# A nanobody meets glycolipid transfer protein

A lone tryptophan stands out on the mostly helical patch we are looking at. It belongs to our target, the glycolipid transfer protein of Aureobasidium melanogenum, and facing it is a nanobody of 118 residues.

Target sequence: MAAFPPGGTFFDTLKRSFTDVPVESGKIATTQFLEACESLTTLFDVLGSTAFKPVKSDMTGNIKKIRDRQLAAPVDSETLQDLVRNELATKKHTATEGLVWLNRALDFTAQALRQNLTNSGEEVSVSFRSAYGNTLSKHHSFMIKPIFSAAMSATPYRKDFYAKLGDDQARVEKELGVWLSSLENIVKILNDFLASKEAKW

Starting nanobody: QVQLVESGGGLVQPGGSLRLSCAASGFTLKDEFMTWVRQAPGKGPEWIAVILSDERVYRTDSTKGRFTISRDNAKNTLYLQMTSLKPEDTALYYCAKPDLQNEDKMYRGPGTQVTVSS

Every gain, loss and tie I describe is a computational estimate, as is every structure; nothing is measured. Numbering runs sequentially along each chain, without an antibody scheme. Each step mutates the best binder so far, which I call the parent.

At the start, all three binding loops, CDR1 to CDR3, touch the target, while framework residues rest against target Phe142, Met143 and Pro146.

## Step 1: Phe33Lys, Asp54Leu, Tyr58Ile, Asn102Gln

Binder Phe33, in CDR1, lies against target Ala51, Pro54, Ile147 and Ala151. In CDR2, Asp54 hydrogen-bonds to target Thr50, and Tyr58 covers target Ala150 and Ser153. CDR3's Asn102 grazes the target's tryptophan, Trp101. With all four mutations in place, predicted binding stays about level, so the parent stays.

The lysine keeps only target Pro54, while the glutamine finds a hydrogen bond to target Glu97. Losses and gains may be cancelling.

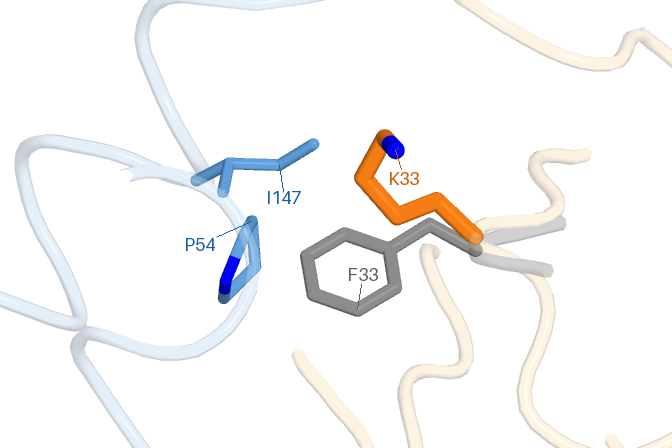
Phe33Lys near target Pro54 and Ile147, with the old binder laid onto the new pose, the old side chain gray, the new one orange and target residues blue. The close-ups each come from a single predicted structure, whose polar contacts are dashed; a bond that most other predictions lack is treated as absent in the text.

## Step 2: Phe33Trp

Now binder Phe33 alone changes, putting a larger ring among those same nonpolar neighbours. Under Phe33Trp, the interface is predicted to become far stronger. This is our new parent.

The tryptophan contacts target Phe52, Pro54, Val55, Ile147, Phe148 and Ala151, and hydrogen-bonds to the backbone of target Ala51. An indole offers both a broad nonpolar face and an NH donor, so it probably fills the space between these helices better while anchoring itself.

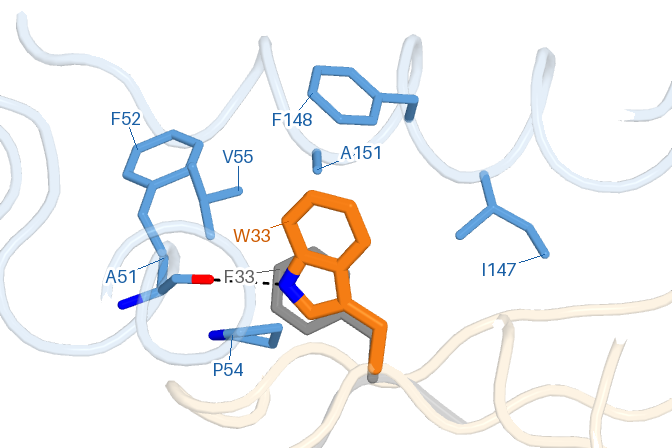
Phe33Trp among target Ala51, Phe52, Pro54, Val55, Ile147, Phe148 and Ala151.

## Step 3: Ser53Pro, Leu100Val, Asn102Asp, Lys105Leu

CDR2's Ser53 hydrogen-bonds to the backbone of target Thr50 and Ala51. In CDR3, Leu100 touches target Pro54 and Phe148, while Asn102 and Lys105 hardly reach the target. Honestly, this mutant looks like an improvement in the prediction, and all four mutations carry forward.

The proline rests on target Thr50. The valine keeps its predecessor's contacts and adds target Val55, Asp58 and Trp101. The aspartate remains peripheral, and the new leucine settles against target Met143 and Ile144. Better nonpolar packing plausibly helps, though I cannot credit any one mutation.

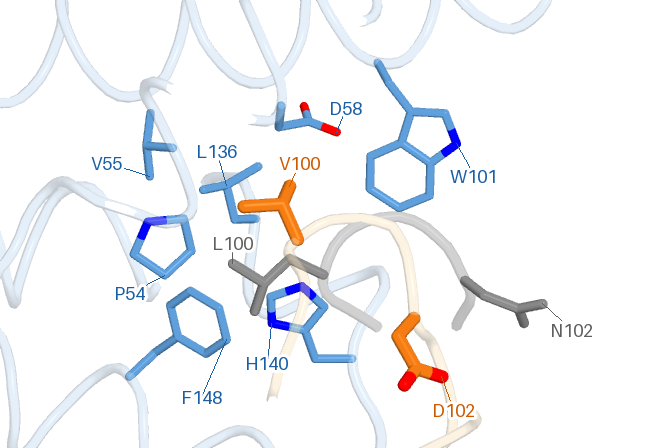
Leu100Val and Asn102Asp with target Pro54, Val55, Asp58, Trp101, His140 and Phe148.

## Step 4: Tyr58Asp, Gln101Ser, Glu103Thr, Asp104Glu

Binder Tyr58 now spans target Ala150, Ala151, Ser153 and Ala154. In CDR3, Gln101 hydrogen-bonds to target Asp58 and Asn62, Glu103 pairs backbones with target Ser141, and Asp104 skims the surface. Computed for these mutations: weaker binding. We keep the parent.

The serine preserves both hydrogen-bond partners and the threonine adds packing, but the new aspartate reaches only target Ala150. The missing ring is one suspect among four.

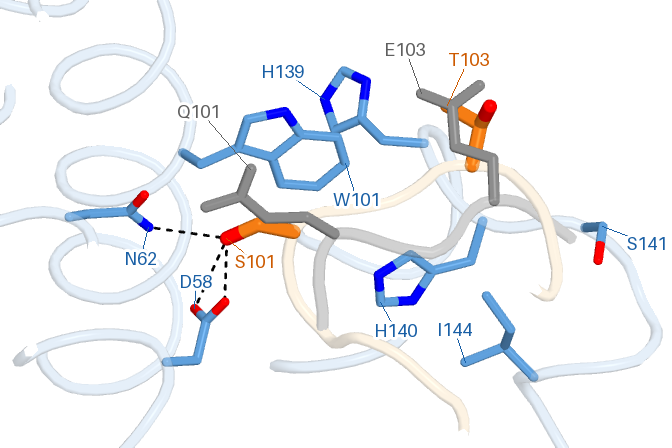
Gln101Ser and Glu103Thr with target Asp58, Asn62, Trp101, His139 and Ser141.

## Step 5: Lys30Ser, Tyr58Asp, Pro98Val, Gln101Ser

Two of those mutations return, joined by changes at CDR1's Lys30, which has no steady contact, and CDR3's Pro98, which touches target Ile147. With this set in place, modelled binding holds roughly level, and nothing carries forward.

The valine keeps target Ile147, and binder Ser30 has no steady partner either. The aspartate again loses most of the tyrosine's reach, so the contacts don't explain why this combination fares differently.

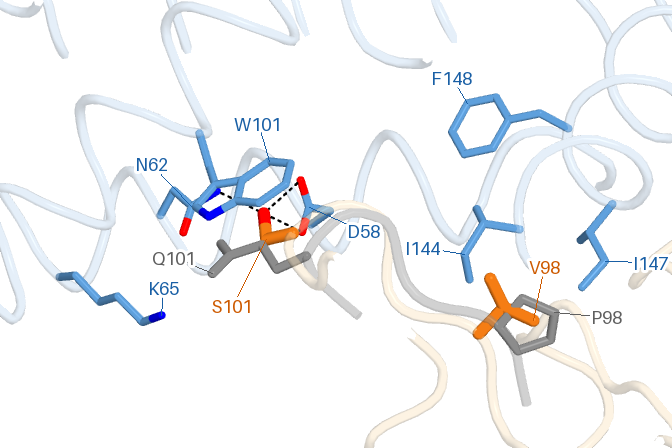
Gln101Ser and Pro98Val with target Asp58, Asn62, Trp101 and Ile147.

## Step 6: Asp31Glu, Val100Asn, Gln101Val, Asp104Gln

CDR1's Asp31 bonds through its backbone to target Lys53. Binder Val100 nestles by target Trp101 and Phe148, binder Gln101 holds target Asp58 and Asn62, and binder Asp104 is peripheral. Under these mutations, the interface is expected to become far weaker. The parent stands.

No reliable pose emerges, so I can only reason from chemistry. Asparagine brings a polar amide into largely nonpolar surroundings, and valine cannot make glutamine's side-chain hydrogen bonds. Either could hurt.

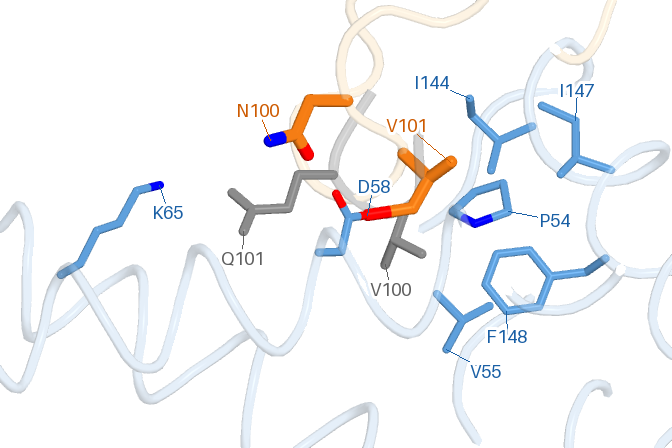
Gln101Val and Val100Asn with target Pro54, Val55, Asp58 and Phe148.

## Step 7: Gln101Ser

Here the only change shortens binder Gln101, the partner of target Asp58 and Asn62. Honestly, the predicted result looks like a wash, and the glutamine stays.

Serine hydrogen-bonds to both partners and still touches target Trp101. A small polar side chain apparently does the same job.

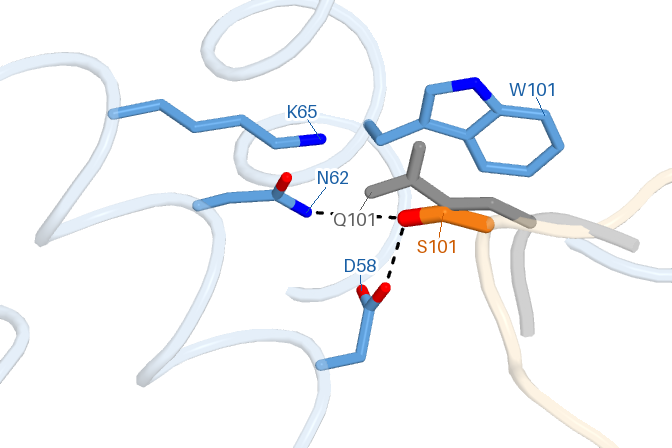
Gln101Ser with target Asp58, Asn62, Lys65 and Trp101.

## Step 8: Arg56Ser

CDR2's Arg56 leans on target Ala154 and hydrogen-bonds to its backbone. Computed for Arg56Ser: essentially unaltered binding, so the parent remains.

Serine makes no lasting contact at all. I infer that the arginine's contacts contribute little overall, perhaps because holding a long, flexible side chain still has its own cost.

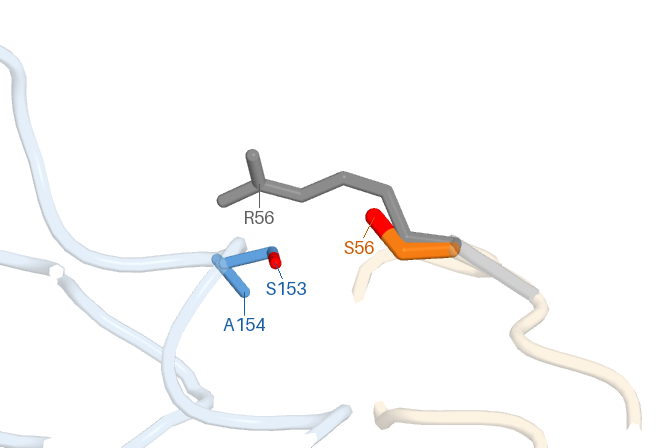
Arg56Ser beside target Ser153 and Ala154.

## Step 9: Glu32Ser, Tyr58Asp, Gln101Ser, Asp104Glu

CDR1's Glu32 forms a salt bridge with target Lys53. Its mutation accompanies three from step 4, at the binder's broadly packed Tyr58, hydrogen-bonding Gln101 and peripheral Asp104. With these in place, predicted binding hardly moves, and we keep the parent.

The bridge goes, but binder Asp31 forms one instead, and binder Glu104 hydrogen-bonds to target Ser141. These may offset the losses, although the same replacement bridge appears in the step 4 mutant.

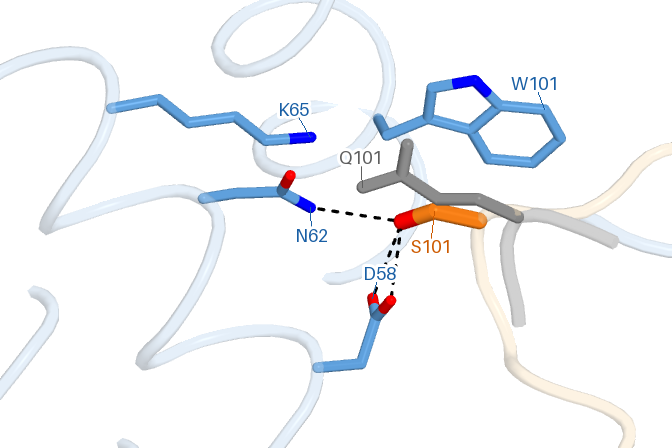
Gln101Ser facing target Asp58, Asn62, Lys65 and Trp101.

## Step 10: Tyr58Leu

This time binder Tyr58 changes alone. It lies along the target helix from Ala150 to Ala154, hydrogen-bonding to the latter's backbone. Under Tyr58Leu, the modelled interface becomes weaker, so the tyrosine stays.

Leucine touches only target Ala150 and Ala151 and has no hydroxyl to offer. Being hydrophobic seems insufficient here; reach and hydrogen bonding probably count too.

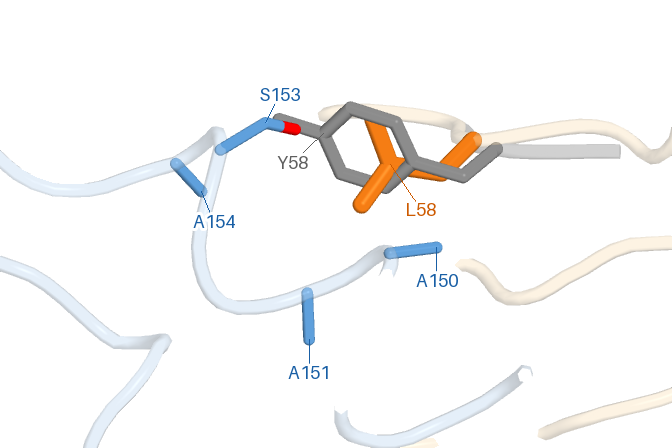
Tyr58Leu against target Ala150, Ala151, Ser153 and Ala154.

## Step 11: Tyr58Lys, Val100Pro, Gln101Ser, Leu105Phe

The same tyrosine and glutamine change alongside two CDR3 packing residues: Val100, by target Pro54, Val55, Asp58, Trp101 and Phe148, and Leu105, on target Met143 and Ile144. Frankly, the mutant looks like a step backward in the prediction, and it is dropped.

The lysine touches target Ala150 and bonds to target Ser149. The proline loses target Pro54, Val55 and Trp101, and the phenylalanine loses target Ile144. Thinner packing in several places is a likely cause.

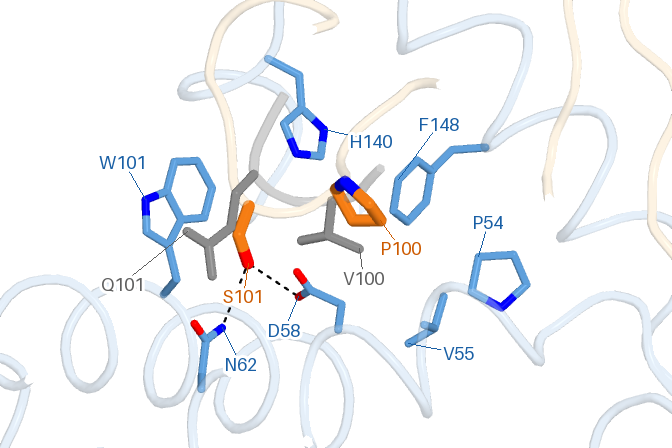
Val100Pro and Gln101Ser with target Pro54, Val55, Asp58, Asn62, Trp101 and Phe148.

## Step 12: Arg56Tyr

We return to binder Arg56, on target Ala154, with an aromatic replacement. Computed for Arg56Tyr: weaker binding. The arginine stays.

Tyrosine keeps the packing and loses the hydrogen bond. But serine loses both without penalty, so that bond is a poor explanation. Perhaps a rigid, bulky ring fits awkwardly; the contacts don't settle it.

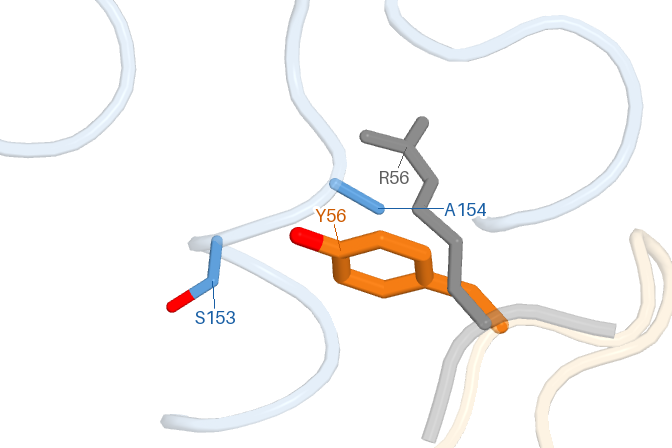
Arg56Tyr beside target Ser153 and Ala154.

## Step 13: Glu103Thr

Binder Glu103 holds target Ser141 through its backbone. With Glu103Thr in place, computed binding stays about level, and the parent is unchanged.

Threonine keeps the backbone pairing and adds contact with target Trp101 and His139. Notice that extra contacts need not help. The main chain may be what matters at this position.

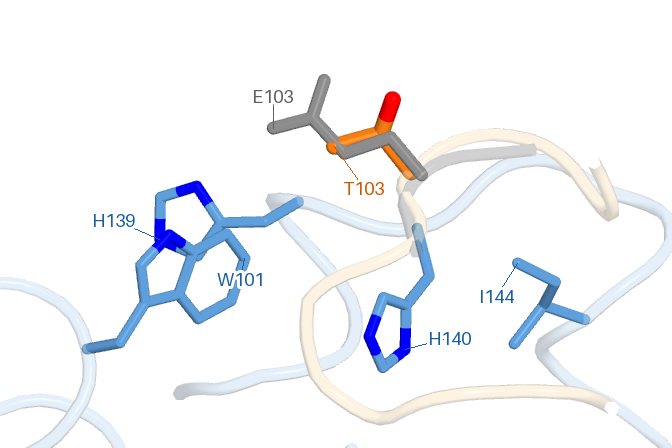
Glu103Thr with target Trp101, His139, His140 and Ile144.

## Step 14: Pro53Glu

Binder Pro53 rests on target Thr50. Under Pro53Glu, the interface is predicted to become neither stronger nor weaker, so the proline stays.

Glutamate touches target Thr50 and Lys53, but forms no salt bridge with the lysine. Two such different side chains faring alike suggests a tolerant position.

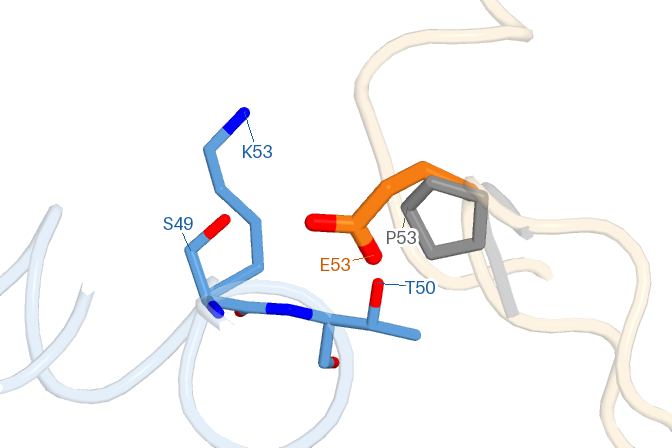
Pro53Glu near target Ser49, Thr50 and Lys53.

## Step 15: Glu103Pro

Binder Glu103, the backbone partner of target Ser141, now becomes proline. Honestly, this looks like a slight predicted improvement, and it becomes the parent.

The backbone pairing survives. Proline restricts the main chain and may hold CDR3 in a suitable shape, as threonine would not. The salt bridge to target Lys53 also moves from binder Glu32 to Asp31, but that happens with threonine too, so it is unlikely to explain the gain.

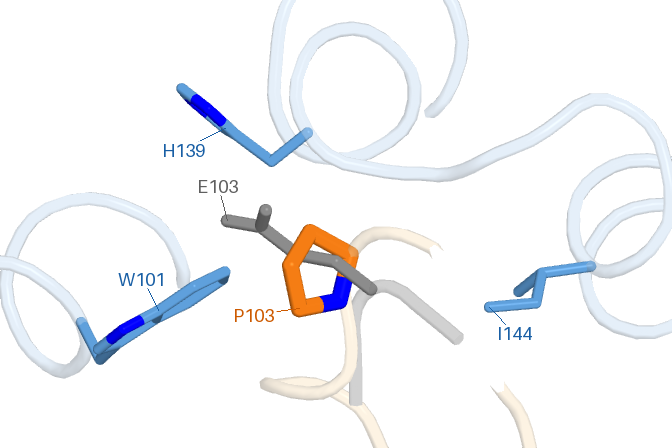
Glu103Pro with target Trp101, His139 and Ile144.

## Step 16: Tyr58Asp

In this parent, binder Tyr58 covers target Ala150 and Ser153 and bonds to the backbone of target Ala154. Computed for Tyr58Asp alone: weaker binding. We keep the tyrosine.

Aspartate retains only target Ala150. As with leucine, lost reach probably matters, though the level outcomes in steps 1, 5 and 9 suggest that other changes can mask the cost.

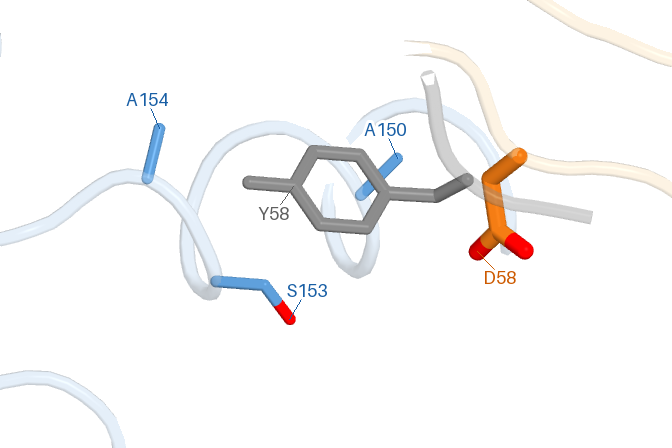
Tyr58Asp against target Ala150, Ser153 and Ala154.

## Step 17: Gln101Ser

Binder Gln101 still bonds to target Asp58 and Asn62, now with a proline two residues along. With Gln101Ser in place, predicted binding again stays level, and the parent holds.

Serine keeps both partners and the contact with target Trp101, which suggests that hydrogen bonding matters more here than length.

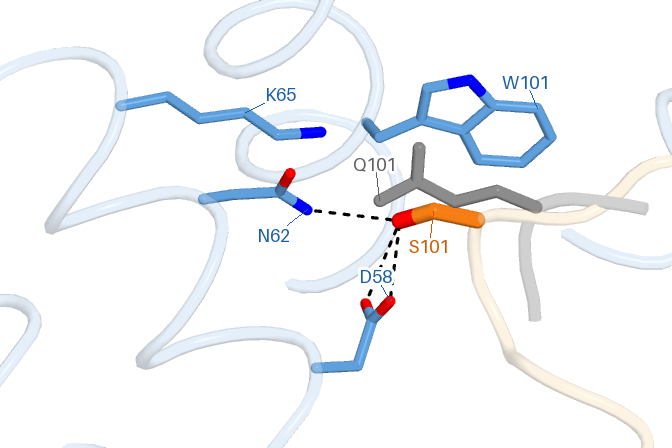
Gln101Ser among target Asp58, Asn62, Lys65 and Trp101.

## Step 18: Trp33Met, Val50Tyr, Asp54Leu, Gln101Glu

Binder Trp33 sits between the target helices. In CDR2, Val50 touches target Ile147 and Asp54 touches target Ala51, while binder Gln101 holds its polar partners. Under these mutations, the interface is expected to become far weaker, and none is kept.

There is no trustworthy pose to inspect. Methionine gives up the indole, tyrosine may crowd the space valine occupies, and glutamate could repel target Asp58. I cannot apportion the blame.

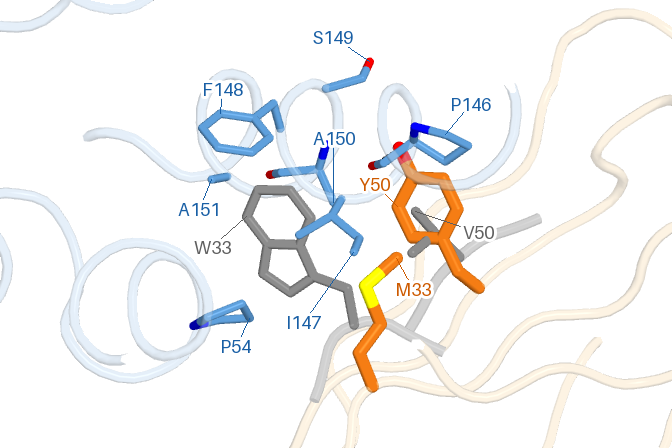
Trp33Met and Val50Tyr with target Pro54, Ile147, Phe148 and Ala151.

## What this target wants from a binder

The best design comes from step 15 and carries Phe33Trp, Ser53Pro, Leu100Val, Asn102Asp, Glu103Pro and Lys105Leu. It is predicted to bind far better than the start, with a confidently modelled interface.

Final nanobody: QVQLVESGGGLVQPGGSLRLSCAASGFTLKDEWMTWVRQAPGKGPEWIAVILPDERVYRTDSTKGRFTISRDNAKNTLYLQMTSLKPEDTALYYCAKPDVQDPDLMYRGPGTQVTVSS

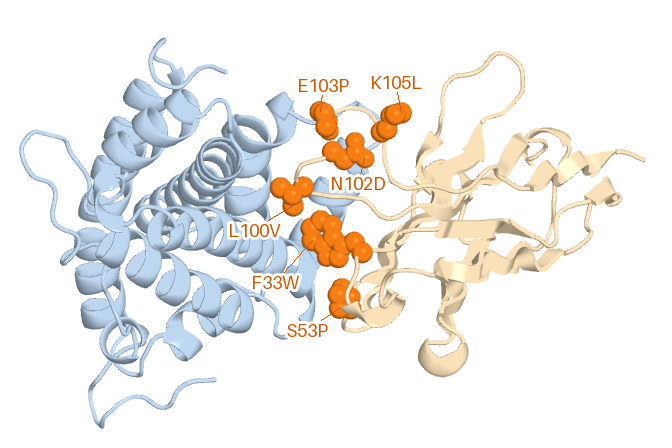
The final complex, with the target pale blue, the binder pale orange and side chains that differ from the start as orange spheres.

Above all, the predictions favor tryptophan at binder position 33, packed between target Pro54 and Phe148 and bonded to the backbone of target Ala51. They favor tyrosine at binder 58, reaching along the helix to target Ala154. Around these, binder Val37, Pro45, Trp47 and Val50 cover the nonpolar stretch from target Phe142 to Ile147.

In CDR3, they favor a neutral hydrogen-bonding residue at 101, glutamine or serine, and slightly prefer proline at 103. Aliphatic side chains at binder 100 and 105 look suitable, though that evidence comes only from combined mutations.

They argue against trading binder Tyr58 for leucine or aspartate, and against tyrosine at binder 56. More tentatively, since these changes come in groups, they disfavor losing the binder's Trp33, adding bulk at its position 50, making 100 polar, or making 101 nonpolar or acidic.